Antibody recognition of a Kazal-type domain

The target is a Kazal-type serine protease inhibitor domain-containing protein from Cyclobacteriaceae.

Target sequence: MISLVFVSLLFFQCQEEQKPHDCIDQSKINDYGACYDIFAPVCGCDGNTYSNDCYAQNAGVLSFTQGACSEKN

Starting antibody Fv, with heavy (HC) and light (LC) chains each numbered sequentially: VH: EVQLQQSGAELVRPGASVKLSCTASGFTITKYYIHWVKQRPEQGLEWIGRIRPINGGTRYAPKFQDKATITADTSSNTAYLQLSSLTSEDTAVYYCTRSNIYTPPELDYWGQGTTLTVSS VL: DIQMTQTTSSLSASLGDRVTISCRASQDIKKALNWYQQKPDGTVKLLIYYTSNLQSGVPSRFSGSGSGTDYSLTISNLEQEDIATYFCQQYYDGVLTFGGGTKLEIK

The two are predicted to dock like this:
Amino acid sequence: MISLVFVSLLFFQCQEEQKPHDCIDQSKINDYGACYDIFAPVCGCDGNTYSNDCYAQNAGVLSFTQGACSEKN
Amino acid sequence: EVQLQQSGAELVRPGASVKLSCTASGFTITKYYIHWVKQRPEQGLEWIGRIRPINGGTRYAPKFQDKATITADTSSNTAYLQLSSLTSEDTAVYYCTRSNIYTPPELDYWGQGTTLTVSS
Amino acid sequence: DIQMTQTTSSLSASLGDRVTISCRASQDIKKALNWYQQKPDGTVKLLIYYTSNLQSGVPSRFSGSGSGTDYSLTISNLEQEDIATYFCQQYYDGVLTFGGGTKLEIK
Repeated sequence: MISLVFVSLLFFQCQEEQKPHDCIDQSKINDYGACYDIFAPVCGCDGNTYSNDCYAQNAGVLSFTQGACSEKN
Repeated sequence: EVQLQQSGAELVRPGASVKLSCTASGFTITKYYIHWVKQRPEQGLEWIGRIRPINGGTRYAPKFQDKATITADTSSNTAYLQLSSLTSEDTAVYYCTRSNIYTPPELDYWGQGTTLTVSS
Repeated sequence: DIQMTQTTSSLSASLGDRVTISCRASQDIKKALNWYQQKPDGTVKLLIYYTSNLQSGVPSRFSGSGSGTDYSLTISNLEQEDIATYFCQQYYDGVLTFGGGTKLEIK
């Protein structure tokens, strides 16, 4: 009984620490960086679709997956 | 409130040059691409090109490579379109518009348009 | 350049109708497609981005679909304010191109 409750609380805490702005590392934002313009979308951990991986990296996004966010189903 | 305010109508003679302006309010142009779009009467929209004002980097449609020069002045929050060697083909309405510099180019706010008439 | 074709240059319909406007790309554009509305006064608005996403403030009677080379904009329950010209626009390779436009009139 008690151990299941504690596990649930720890599990919720870990999930709730991942926020959209925690996805962006301000020190990695590169407003001056040039990127290729071919549309090869990635879905950022902030829930935004980026034109390609170069644009996501220049936005300071810490992780992203292939494909647009709206296409993940 | 996001706005793009464009300069007034221009009447110019063939062979001249003109410089159109687009001043942003409610946002800083250094955070966006600024695009220029041409529309001749009863014709579609034609993308001219865009600028990234923070670094001055430009990209043009091939058709406009030798016709248009896009610049920006970040201190006045203004983008410019210069058109050279004007002909009657340049008679059109010119729009400025913006897109986010990281996400796909969605032209979400448009200026009111500037009418250019090239006439002898 | 990637060419965008809207074969219907003008379209007449009645209030309450459902209309579909087609747009075809000269190559696969991987859903990199937006729709715009231009009112008779020249005002331009973004309606749909990335093929099917509704821009904030746009009525839900507008919808978009498509893939590959074939795309469409659908307006359900046509209203008087929908009198406008509709343009598709692709952004696949960083050179933006527009369709020729479809002028919608209400009879």

All structures and binding outcomes here are computed predictions, with no experimental measurement behind them.

The first candidate carries HC E106→S, at a CDR-H3 position with no steady target contact. It is predicted to bind more tightly and becomes the template, the design on which further swaps are made. The serine makes no lasting contact either, but HC I101 now rests on target Y55, HC Y102 forms a backbone hydrogen bond with target S51, and LC Y92 reaches target I38. HC K31 loses its salt bridge to target D31. The benefit seems indirect, perhaps from a resettled loop or less negative charge near an acidic target.

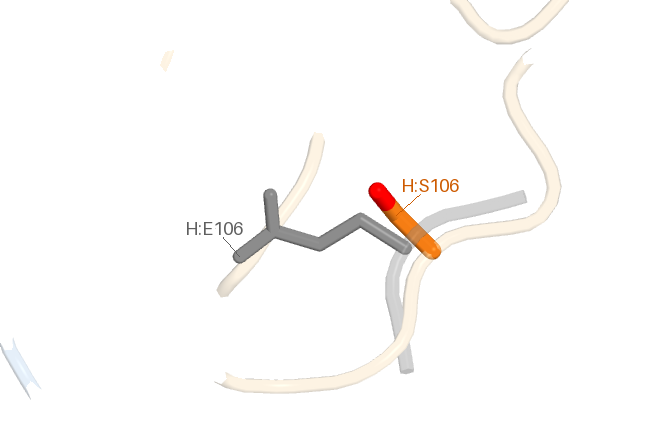
HC E106→S, with no target residue close enough to draw; in the close-ups, old side chains are gray, new ones orange and target residues blue. Each close-up shows one of several predicted models, with close polar atoms joined by dashes; the text counts only contacts that most of the models share.

LC K31→T/D93→N replaces a CDR-L1 lysine paired with target E71 and a CDR-L3 aspartate that grazes target D37 and I38. Predicted binding is reduced. The asparagine remains peripheral, the threonine makes no steady contact, and HC T103 slips off target Y50. The missing salt bridge is a plausible cause, though neither swap is tried alone.

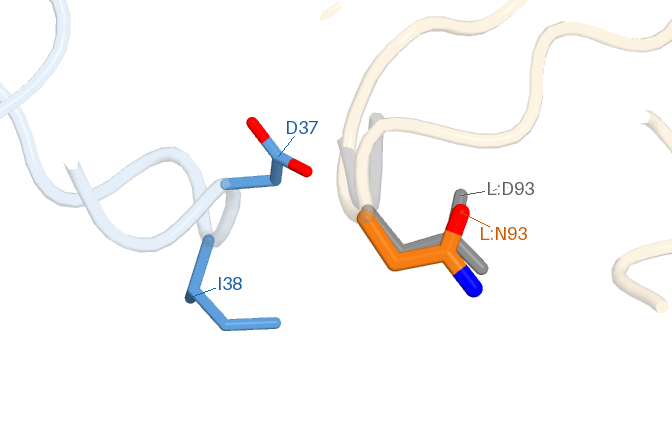
LC D93→N beside target D37 and I38.

HC N55→R alters a CDR-H2 residue that only brushes target D31 and Y32. This candidate is predicted to bind far worse. It yields no reliable model of the complex, and the asparagine's faint contacts do not explain why.

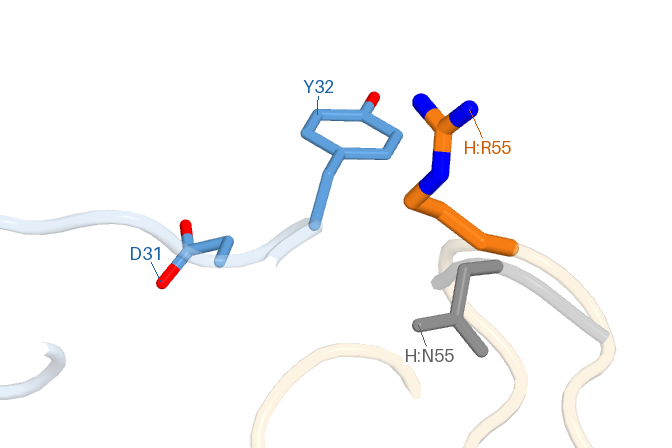
HC N55→R, overlaid on the template's pose, near target D31 and Y32.

HC R59→K exchanges a CDR-H2 arginine that lies against target D37 and forms a salt bridge with it. Predicted binding is essentially unchanged, and the template keeps its arginine. Lysine gives up the packing but preserves the bridge, suggesting that positive charge is what matters here.

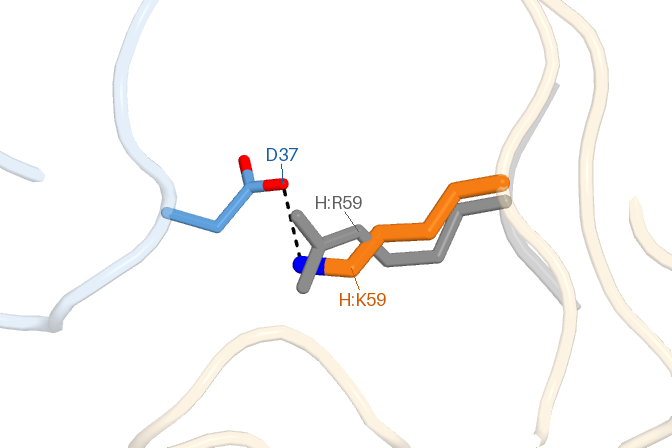
HC R59→K beside target D37.

LC G94→S adds a small side chain in CDR-L3, where the glycine just reaches target D37. The swap is predicted to be severely damaging, and no dependable pose emerges. The loop may need a backbone conformation that glycine favors, or may have no room for a side chain.

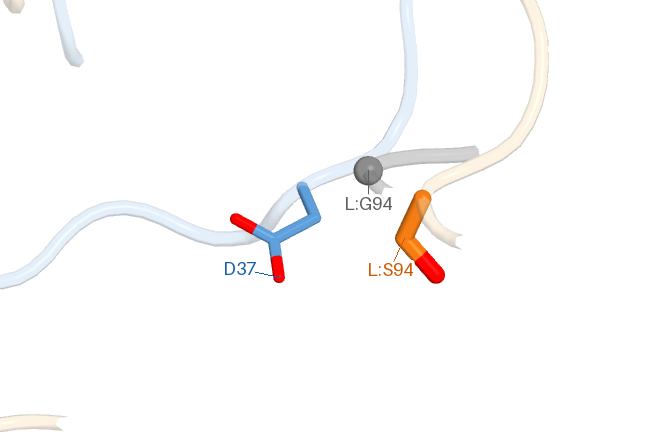
LC G94→S near target D37.

HC R50→V/G94→P spans both chains, the second swap being on the LC. It replaces the same glycine along with a CDR-H2 arginine that forms a salt bridge with target D37. The pair underperforms badly in silico, leaving the binding geometry uncertain. Valine cannot pair with a carboxylate and proline constrains the backbone, so either could be responsible.

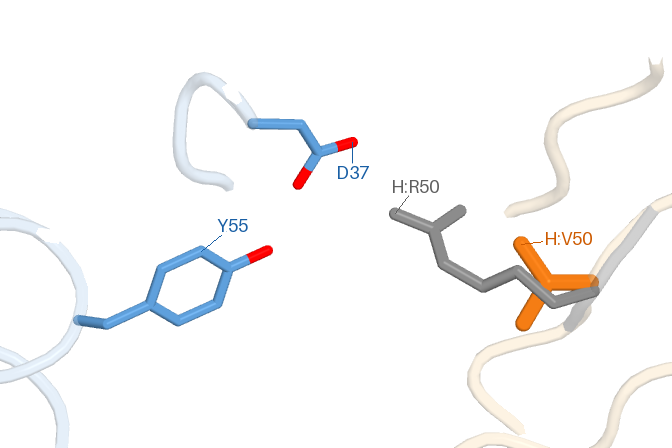
HC R50→V, overlaid on the template's pose, with target D37 and Y55.

LC G94→K puts a positive charge at the glycine bordering target D37. The candidate is predicted to bind much more weakly, again without a trustworthy pose. Since serine and lysine fare alike, losing glycine probably matters more than the chemistry that replaces it.

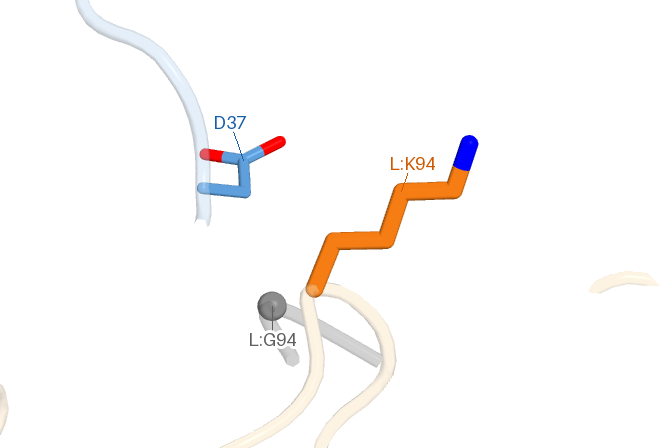
LC G94→K near target D37.

HC I54→Y enlarges a CDR-H2 residue nestled against target D31 and Y32. Predicted binding is sharply reduced. Tyrosine touches the same residues, and HC R52 gains a salt bridge to target D31. However, that arginine loses its hydrogen bond to the target G33 backbone, and HC I101 leaves target Y55. The ring may fit less well than isoleucine and disturb its neighbors.

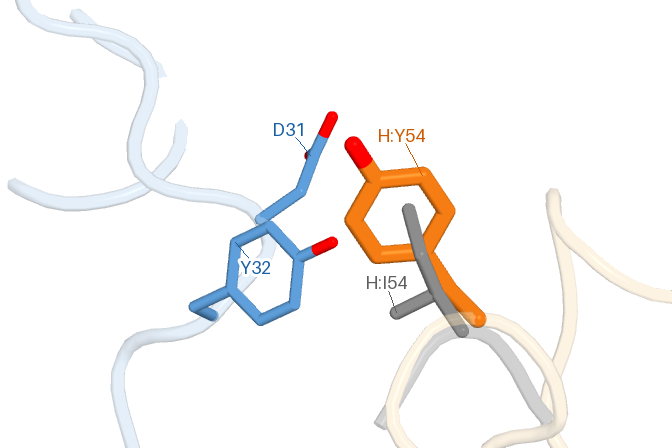
HC I54→Y against target D31 and Y32.

HC R50→Y/LC K30→M changes the arginine paired with target D37 and a CDR-L1 lysine at the fringe of target F39. Together they are predicted to bind far worse. Methionine stays marginal, while tyrosine lies against D37 and hydrogen-bonds to it. HC R52, I101 and T103 lose their contacts with target G33, Y55 and Y50, respectively. A neutral hydrogen bond seems a poor substitute for the charge pair, although the LC swap may contribute.

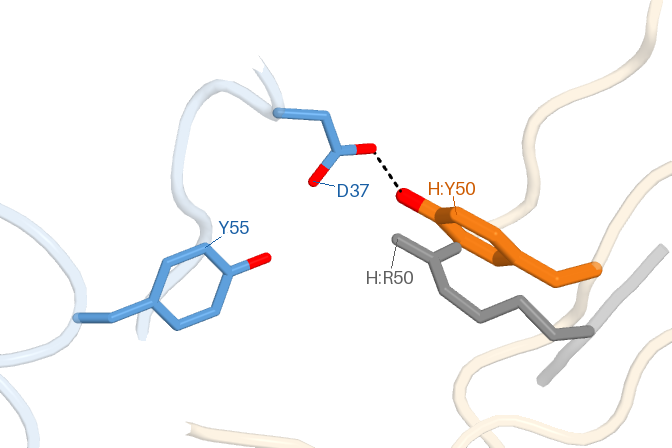
HC R50→Y with target D37 and Y55.

HC T103→S/P104→E alters the middle of CDR-H3. The threonine touches target Y50 and makes a backbone hydrogen bond to target S51, while the proline sits on target F39, T49 and Y50. This candidate underperforms in silico. The hydrogen bond survives, glutamate still meets F39 and T49, and HC P105 gains contact with F39, but neither new residue packs against target Y50. Losing a methyl group and placing a charge on a largely nonpolar patch may both be costly.

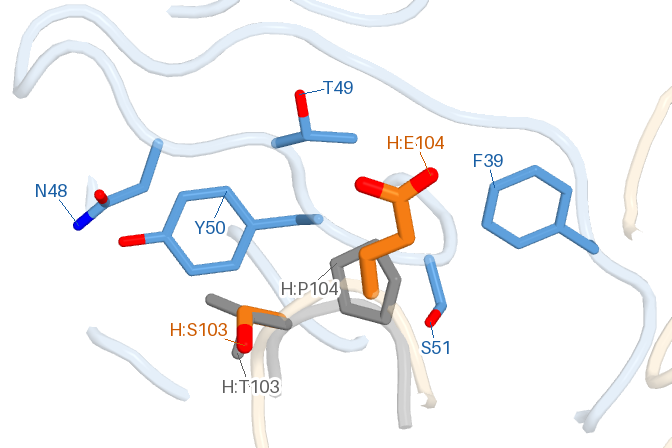
HC T103→S/P104→E with target F39, N48, T49, Y50 and S51.

HC I54→Y/T103→F places aromatic rings at the isoleucine contacting target D31 and Y32 and the threonine contacting target Y50 and S51. The combination is predicted to be highly damaging, and the model settles on no convincing pose. The tyrosine swap alone already carries a large predicted penalty, so little can be concluded about phenylalanine.

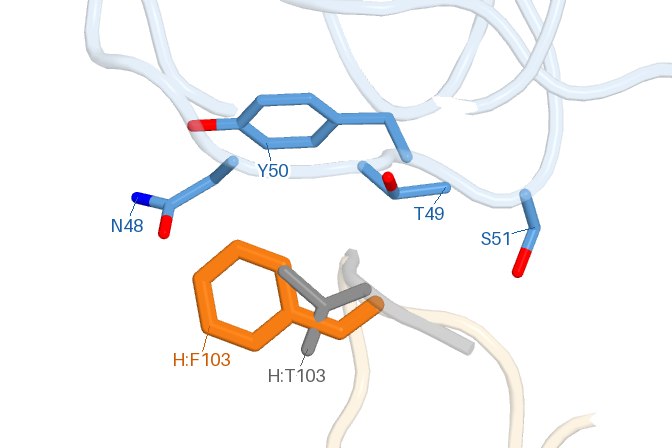
HC T103→F beside target N48, T49, Y50 and S51.

In HC Y102→M/LC D93→K, the aspartate only skims target D37 and I38, but the CDR-H3 tyrosine is extensively engaged. It contacts target Y50, Y55, N58 and A59, and hydrogen-bonds to target D31 and the S51 backbone. Predicted binding is greatly reduced. Methionine keeps much of this but loses D31 and A59, and HC P104 leaves target Y50. The lysine now leans on target I38. A flexible side chain without a hydroxyl probably serves this site less well, though the lysine's share is unknown.

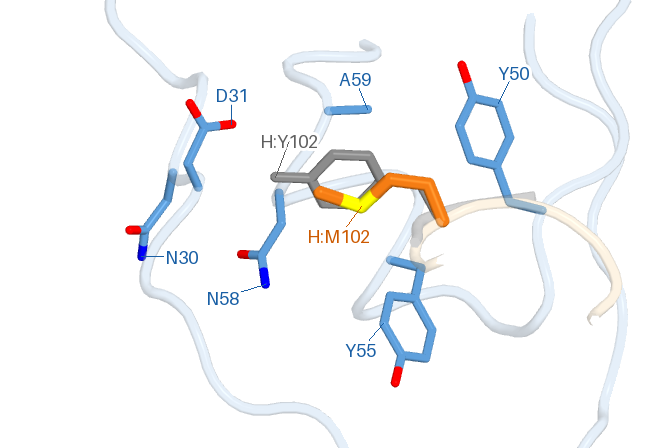
HC Y102→M among target N30, D31, Y50, Y55, N58 and A59.

HC I54→G/Y102→F removes the side chain lying on target D31 and Y32 and the hydroxyl of that same tyrosine. The candidate is predicted to bind much more weakly. Phenylalanine retains the ring's packing but cannot hydrogen-bond to D31, and glycine scarcely reaches Y32. HC I101 also leaves target Y55. New polar contacts, from HC K31 to target D31 and from HC R52 to the target N30 backbone, apparently do not compensate. Either deletion could account for the loss.

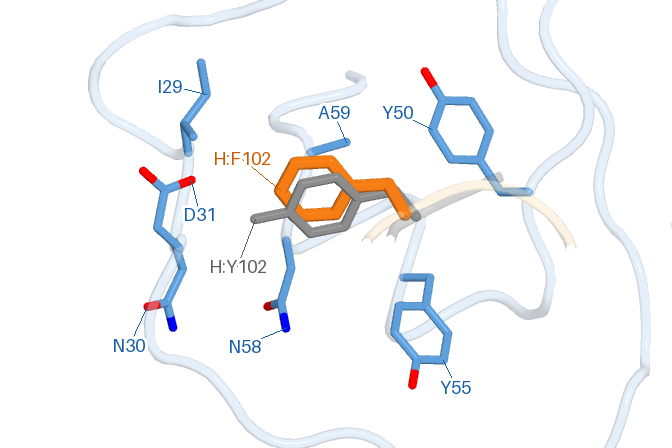
HC Y102→F among target I29, N30, D31, Y50, Y55, N58 and A59.

HC P104→I/LC N53→S replaces the proline on target F39, T49 and Y50, together with a CDR-L2 residue that has no steady contact. The pair outperforms the template in silico and takes its place. Isoleucine gives up Y50 but keeps F39 and T49 and adds a backbone hydrogen bond with T49, while HC P105 comes to rest on F39. The serine stays clear of the target. Unlike proline, isoleucine offers a backbone NH, and unlike glutamate it is nonpolar. This is a likely source of the gain, though the swaps are not separated.

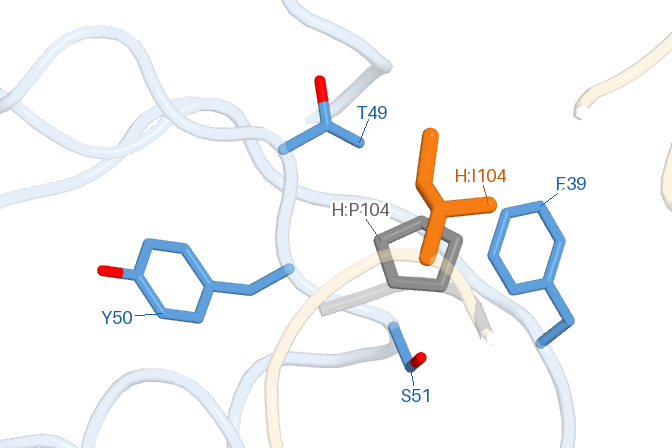
HC P104→I with target F39, T49, Y50 and S51.

LC Y91→M/Y92→W changes adjacent CDR-L3 tyrosines. The first lies on target F39, and the second touches target I38 and forms a backbone hydrogen bond with F39. The result is predicted to bind far worse. Both replacements contact F39, but the hydrogen bond and the I38 contact disappear, as does the salt bridge between LC K31 and target E71. Nonpolar bulk alone seems insufficient to hold this loop in register.

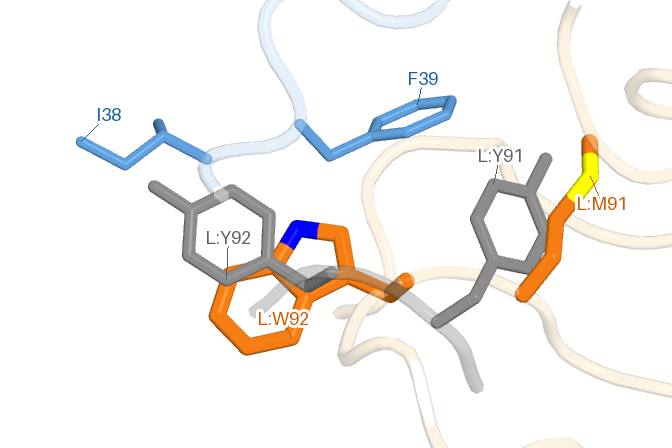
LC Y91→M/Y92→W beside target I38 and F39.

HC N55→R/N100→P changes the CDR-H2 asparagine, which now rests on target Y32, and a CDR-H3 asparagine with no steady contact. Predicted binding is improved, and this candidate becomes the template. Arginine keeps the Y32 contact, proline makes none of its own, and HC T103 gains contact with target T49. Proline may stiffen the loop in a useful shape. Because the arginine swap alone was predicted to be very damaging on an earlier template, its effect appears to depend on context, and neither swap can claim the gain.

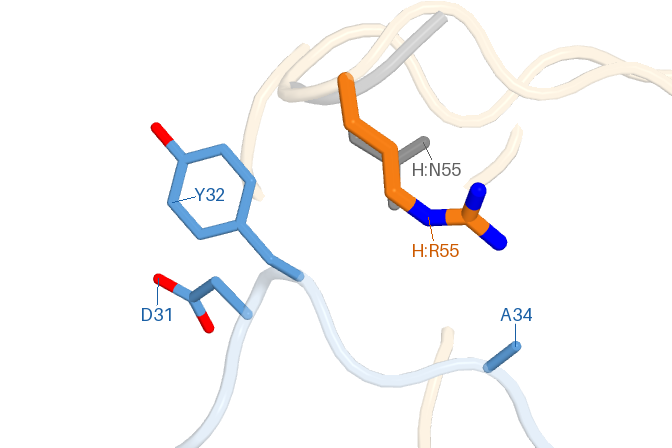
HC N55→R near target D31, Y32 and A34.

This candidate is the best overall. It carries HC N55→R/N100→P/P104→I/E106→S and LC N53→S, has a confidently modelled interface, and is predicted to bind far more tightly than the starting antibody.

Final sequence: VH: EVQLQQSGAELVRPGASVKLSCTASGFTITKYYIHWVKQRPEQGLEWIGRIRPIRGGTRYAPKFQDKATITADTSSNTAYLQLSSLTSEDTAVYYCTRSPIYTIPSLDYWGQGTTLTVSS VL: DIQMTQTTSSLSASLGDRVTISCRASQDIKKALNWYQQKPDGTVKLLIYYTSSLQSGVPSRFSGSGSGTDYSLTISNLEQEDIATYFCQQYYDGVLTFGGGTKLEIK

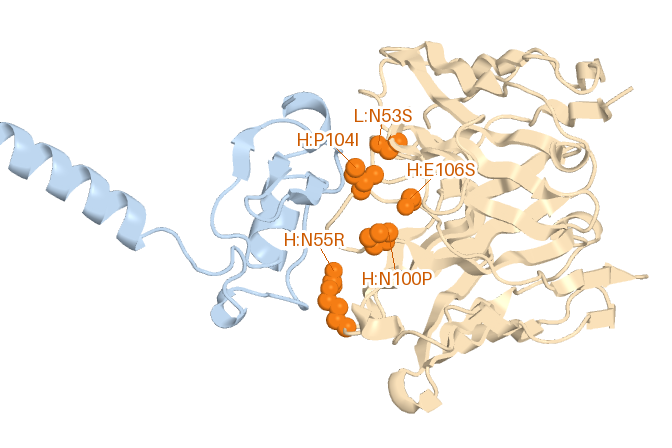
The final complex, with the target pale blue, the binder pale orange and side chains that differ from the start as orange spheres.

The predictions favor a binder that lays CDR-H3 along target T49 to S51 through backbone hydrogen bonds. That loop does best with tyrosine at HC 102, reaching target D31 and Y55, threonine at HC 103, and nonpolar isoleucine at HC 104. Target F39 is best enclosed by HC I104 and P105 with LC A32, Y50, Y91 and Y92. The target's acids favor positive partners: arginine at HC 50 and arginine or lysine at HC 59 for D37, and lysine at LC 31 for E71. Target D31 and Y32 suit HC R52 and a medium aliphatic side chain at HC 54.

The predictions argue against replacing LC G94, putting tyrosine at HC 54, or keeping glutamate at HC 106. Less directly, since the evidence comes from paired swaps, they also discourage neutralizing HC R50, placing an acid at HC 104, and replacing the tyrosines at HC 102 and LC 91 and 92.